# Side-chain swaps in a minibinder against a DUF5615 domain-containing protein

The site on this DUF5615 domain-containing protein posed a problem of mixed chemistry: its helices and strands placed oily side chains, which favor burial, beside arginines, which need water or polar partners. Nothing was assayed; all structures and binding effects were model predictions.

Target sequence: MELILDECIAESTRLVLKEAGFKIVNVEDILNSGIEDEKIFEYSANQKIPIITHDRGFGILYHFSKIKPPTIIILQVLSPHPEATNKLLIKFLTHFDLDKPQNYDKLIIISKTNIRIRSK

Starting binder, 89 residues: QEELVFESEEQREEFREIVKTLESILRAAGVKNVPLNREGTSEEEVDEVFRKALELRESKNLDEEVKENLYKLIEKGIFLFAWEEVKLQ

Modelled complex:
Amino acid sequence: MELILDECIAESTRLVLKEAGFKIVNVEDILNSGIEDEKIFEYSANQKIPIITHDRGFGILYHFSKIKPPTIIILQVLSPHPEATNKLLIKFLTHFDLDKPQNYDKLIIISKTNIRIRSK
Amino acid sequence: QEELVFESEEQREEFREIVKTLESILRAAGVKNVPLNREGTSEEEVDEVFRKALELRESKNLDEEVKENLYKLIEKGIFLFAWEEVKLQ
């Protein structure tokens, strides 16, 4: 299962995802600098590869998308110590099968204390 | 999908204030067909308010500070509501 990760995602988060069996697609391998979020969003939607990001702007792209959006996981971490968020992320991914077709179009928000989900 | 779900009454009230603020800005700017402030805001009504606010942000004659404030209000509003909390046991 592939995941697109924002360049600002912590190395410890990348490691726990790799240990969980995910293949990481780096944003810089997809795009040059510039209009990155819309292009990443389109690529993710077309390839059906979920995005993990800190950028809340993907929530706006999700909300107003005229096409079926990809699954987007937004990590609301403001601390240099992402351990609690990493635990919640991995617990969520154990519970929520990203490979199921009904799970291709979700907006997921992971904070320090909870996980919220909505469908389009 | 017919009604918005919030984690707390505090978040619900904050969302309500954001929508009221956006409606006031839109009306002050002369934007037509702004939805009326109503209880039980639906996703469709939120979409229309936020879409009009995005359109206003792209218009001429706005200070950069006003444009940034509009974007921040829209972003915060979209992130205040949630359909479902996931329980991890």

Helices 2 and 3 of the binder lay against the target's H63, F64 and I60, while its tail followed the target strand around I115 and I117. Swap positions always refer to the binder.

(1) The first candidate combined D to T at position 47, W to D at 83 and V to I at 86. The old residues hydrogen-bonded to target H63, leaned on R118 and touched F92, I115 and I117, respectively. The predicted grip neither tightened nor loosened, and the starting design remained the current lead. A salt bridge from binder D83 to target R118 may have offset the lost H63 bond and the packing lost at position 86.

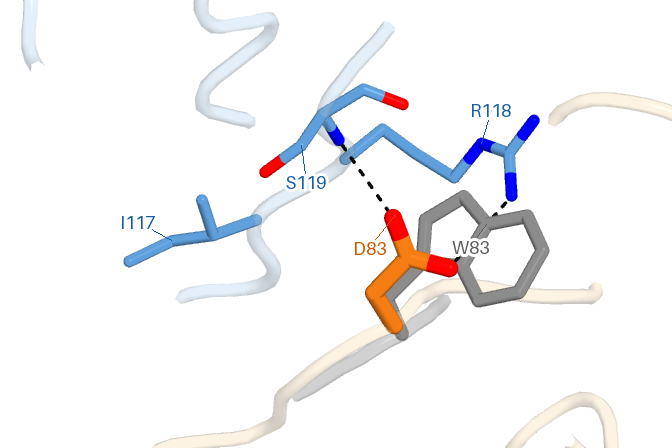
W to D at position 83 beside target I117, R118 and S119, with the old side chain gray, the new one orange and the target blue. In every panel, a dashed line is a polar contact in that particular model; the text follows the consensus of the predictions, so the two can differ.

(2) V to T at position 86 altered a tail residue that rested on target F92, I115 and I117. The complex was predicted to bind less tightly than the current lead. No reliable pose emerged, but a hydroxyl plausibly suited this oily patch poorly.

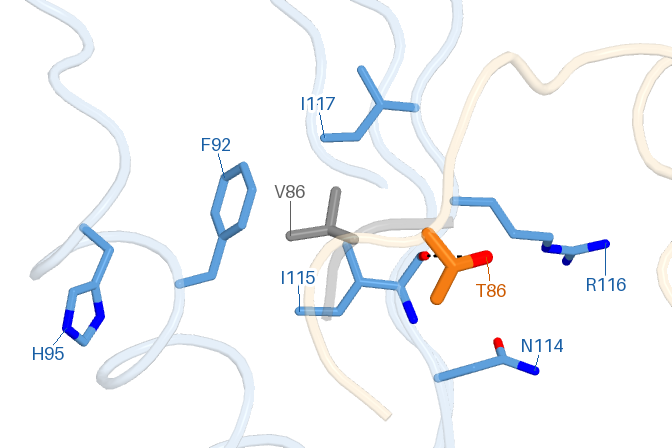
V to T at position 86, with target F92, I115 and I117.

(3) W to F at position 83 replaced a tail residue that had leaned only on target R118. The prediction was a gain of affinity, and this became the current lead. The phenyl ring reached target L107, I109, R116, I117 and R118, suggesting that it fitted a hydrophobic recess that the larger indole could not.

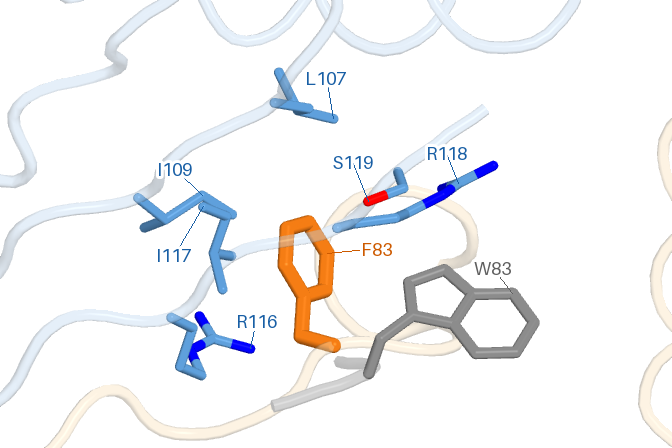
W to F at position 83, with target L107, I109 and R116 to S119.

(4) Q to F at position 11 changed a helix 1 residue with no persistent target contact. Predicted binding went down, and the swap was dropped. The ring only grazed target R116, and binder I78 lost target F64, perhaps a poor exchange.

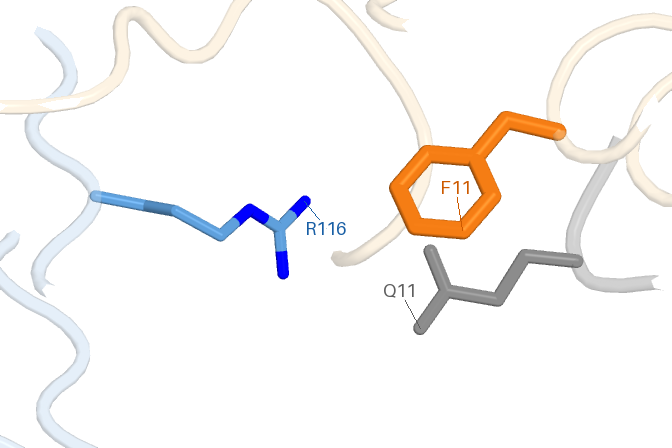
Q to F at position 11, with target R116.

(5) F to I at position 79, in helix 3, removed a ring lying against target R56, I74, Q76 and I109. The modelled complex appeared more stable and became the current lead. Isoleucine kept R56, I109 and a backbone hydrogen bond to target R116, while binder E85 gained target N114. The contacts did not readily explain the improvement.

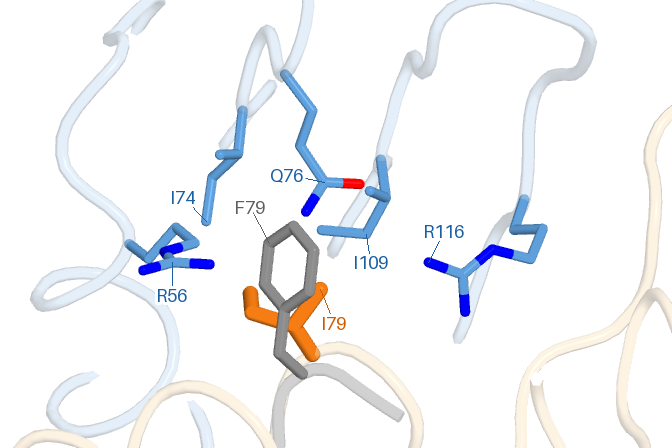
F to I at position 79, with target R56, I74, Q76, I109 and R116.

(6) This candidate joined L to S at position 36, I to L at 79 and A to D at 82. Binder L36 had no lasting contact, I79 touched target R56 and I109, and A82 brushed R118. The predicted grip tightened, and all three swaps were carried forward. Binder D82 settled against target R118, which also bonded to the backbone of binder I78; L79 kept R56, and S36 made no steady contact. An acid beside arginine was plausibly helpful, but no swap was isolated.

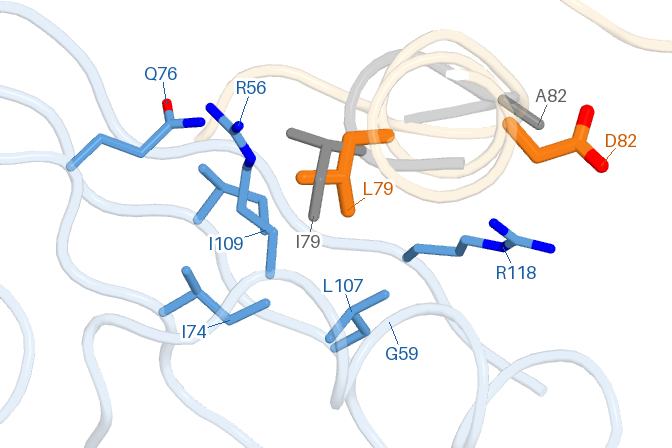
I to L at position 79 and A to D at 82, with target R56, I109 and R118.

(7) I to K at position 74, I to V at 78 and F to L at 83 came together. Both isoleucines had touched target I60, the second also G59 and H63, while binder F83 lay by target L107 and I109. The complex was predicted to bind far less tightly than the current lead and had no dependable pose. Charging one hydrophobic contact and shrinking two others could each have contributed.

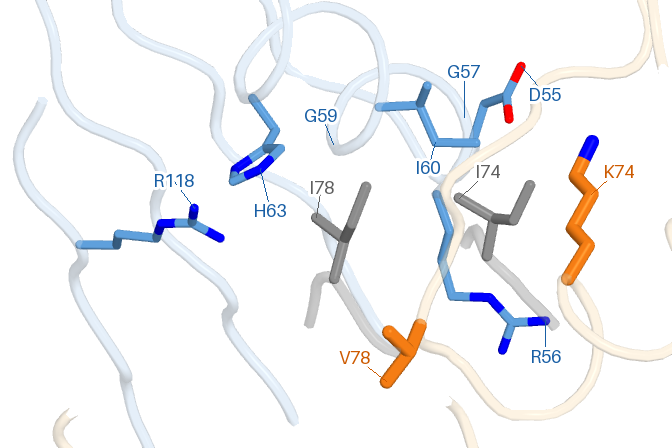
I to V at position 78 and I to K at 74, overlaid on the earlier pose, with target G59, I60 and H63.

(8) E to K at position 84 reversed the charge of a residue paired, backbone to backbone, with target I117. Affinity was predicted not to change, and the current lead stood. The hydrogen bond persisted, presumably because it did not involve the side chain.

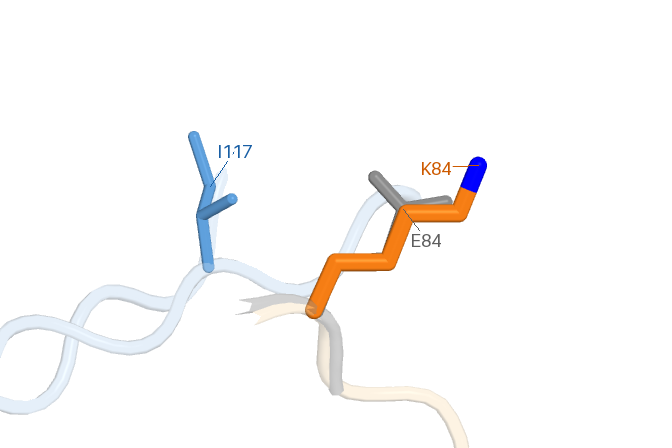
E to K at position 84, with target I117.

(9) The next candidate made I to M at position 74, F to Y at 83 and Q to F at 89. The old residues touched target I60, occupied the L107 recess and skimmed K91, respectively. Predicted binding fell sharply, and the candidate was discarded. Those contacts survived, but binder E7 lost its salt bridge to target R116 and binder D47 its bond to target H63. Burying tyrosine's hydroxyl was one possible cost among the three swaps.

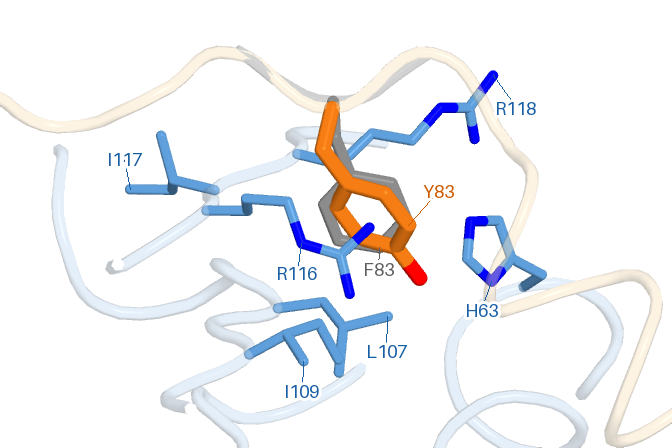
F to Y at position 83, with target L107, I109 and R116 to R118.

(10) F to K at position 81 replaced a ring resting on target H63 and R118. The modelled complex appeared much less stable than the current lead. Lysine kept H63 but brought positive charge close to R118, so repulsion probably compounded the loss of aromatic packing.

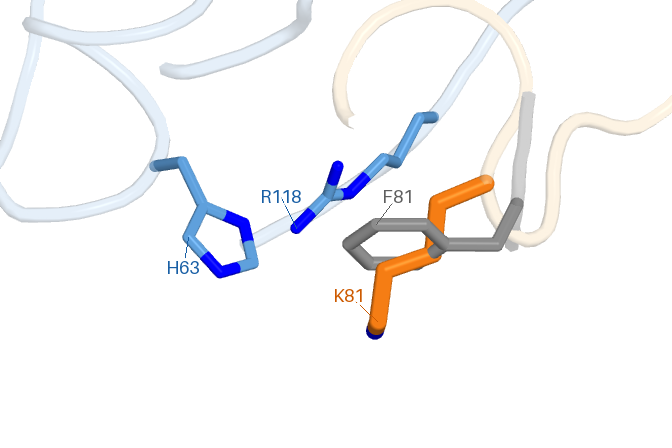
F to K at position 81, with target H63 and R118.

(11) This candidate combined Y to F at position 71, D to E at 82, E to R at 84 and E to D at 85. In order, the old residues touched target G57 and I60, leaned on R118, paired with I117 and grazed N114 to R116. The predicted grip loosened greatly, and none was kept. Binder E82 formed salt bridges with target R116 and R118, but the pose shifted and positions 84 and 85 disengaged. Added ion pairs apparently could not compensate for disrupted strand pairing.

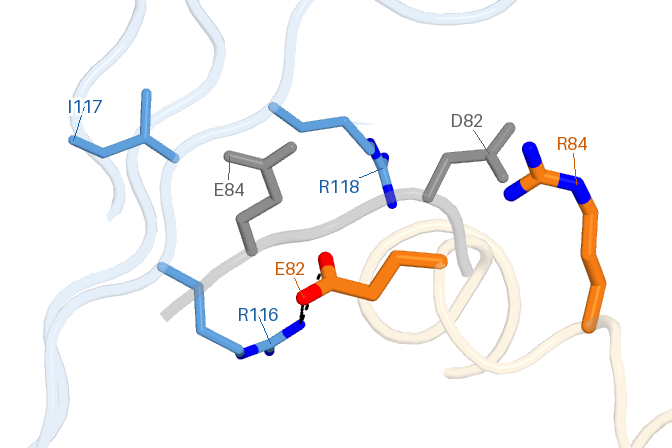
D to E at position 82 and E to R at 84, with target R116, I117 and R118.

(12) Q to F at position 89 was tried alone, at a terminal residue that just reached target K91. The complex was predicted to bind less tightly than the current lead. The ring found no steady partner and was probably left exposed.

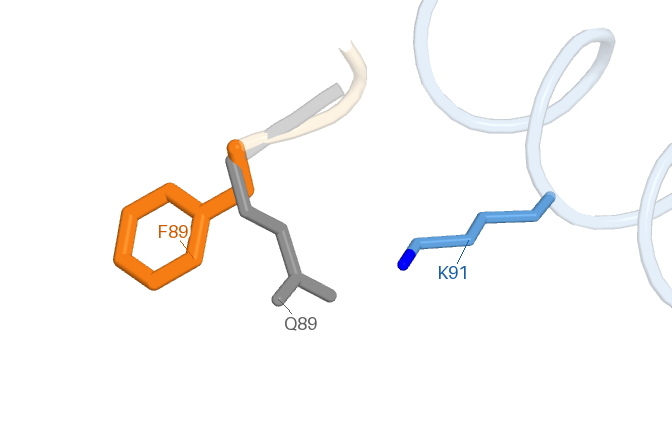
Q to F at position 89, with target K91.

(13) Q to F at position 11, I to V at 74, E to K at 84 and Q to N at 89 were combined. The old residues brushed target R116, touched I60, paired with I117 and skimmed K91, respectively. A gain of affinity was predicted, making this the current lead. Binder F11 now rested on target R116, the backbone of N89 bonded to target K91, and V74 and K84 preserved the earlier contacts. Credit could not be assigned: alone, on earlier leads, F11 had been unfavorable and K84 neutral.

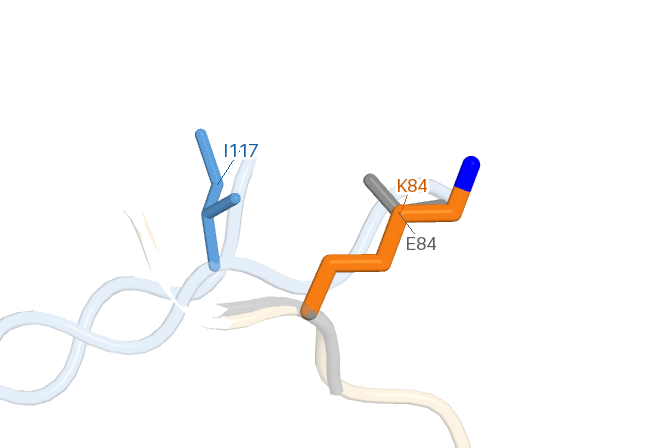
E to K at position 84, with target I117.

(14) L to Q at position 88 changed a residue nestled among target K91, F92, H95 and I115. Predicted binding dropped steeply, and the swap was rejected. Glutamine reached the target's own L88 and made a backbone bond to K91, but lost H95. Its amide was probably costly to bury in these largely nonpolar surroundings.

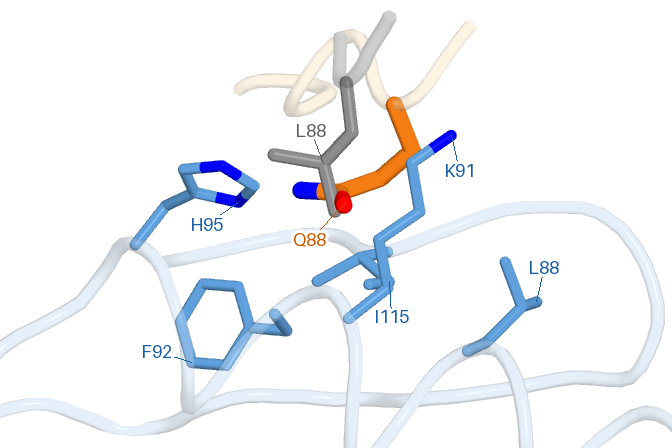
L to Q at position 88, with target L88, K91, F92, H95 and I115.

(15) F to Q at position 83 removed the ring from target L107, I109 and R116 to R118. The modelled complex appeared far less stable than the current lead. Glutamine touched R116 and bonded to the I117 backbone, but apparently left the recess empty; binder E7 also lost target R116.

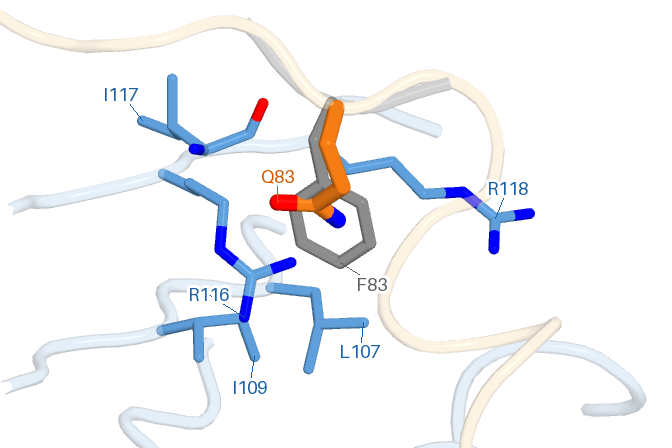
F to Q at position 83, with target L107, I109 and R116 to R118.

(16) This candidate made E to R at position 7, F to H at 50, L to H at 88 and N to D at 89. The old residues formed a salt bridge with target R116, lay on F64, occupied the F92 patch and bonded to K91, respectively. The predicted grip loosened drastically, with no trustworthy pose. Repulsion from R116 and polar replacements at two hydrophobic contacts were plausible but inseparable causes.

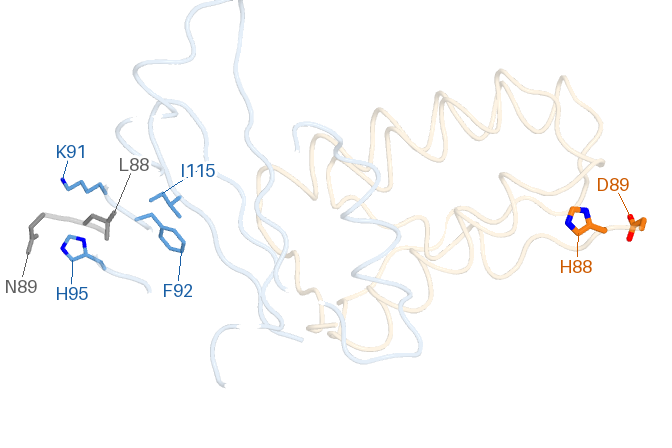
L to H at position 88 and N to D at 89, overlaid on the earlier pose, with target K91, F92, H95 and I115.

Candidate 13 was the best design overall, with a confidently modelled interface and predicted binding far stronger than at the start.

Final binder: QEELVFESEEFREEFREIVKTLESILRAAGVKNVPSNREGTSEEEVDEVFRKALELRESKNLDEEVKENLYKLVEKGILLFDFKEVKLN

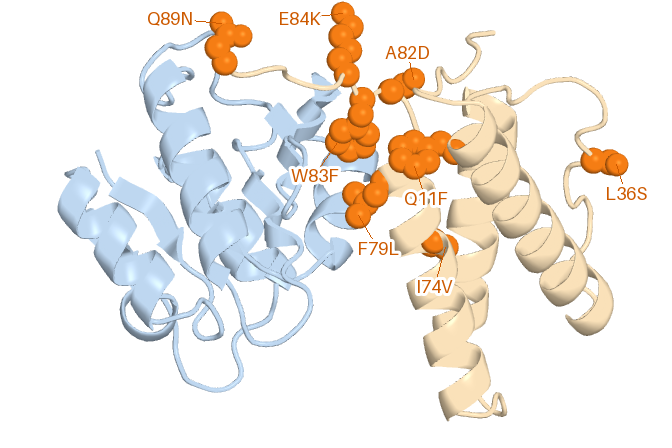
The final complex, with the target pale blue, the binder pale orange and side chains differing from the start as orange spheres.

The predictions favored hydrophobic anchors along the binder's tail: F81 against target H63 and R118, F83 by target L107 and I109, V86 on target I115 and I117, and L88 by target F92. Lone polar swaps at each were unfavorable. Larger was not always better, as phenylalanine outperformed tryptophan at binder position 83 and isoleucine outperformed phenylalanine at 79, where leucine ended up. Backbone pairing from binder positions 84 and 86 held the target strand, with 84 accepting either glutamate or lysine. Less directly, the models supported nonpolar helix side chains over target I60 and F64, and acids at binder positions 7 and 82 near the target's arginines. They disfavored positive charge crowding target R118, an unpartnered ring at the binder's terminus, and salt bridges gained at the expense of strand pairing.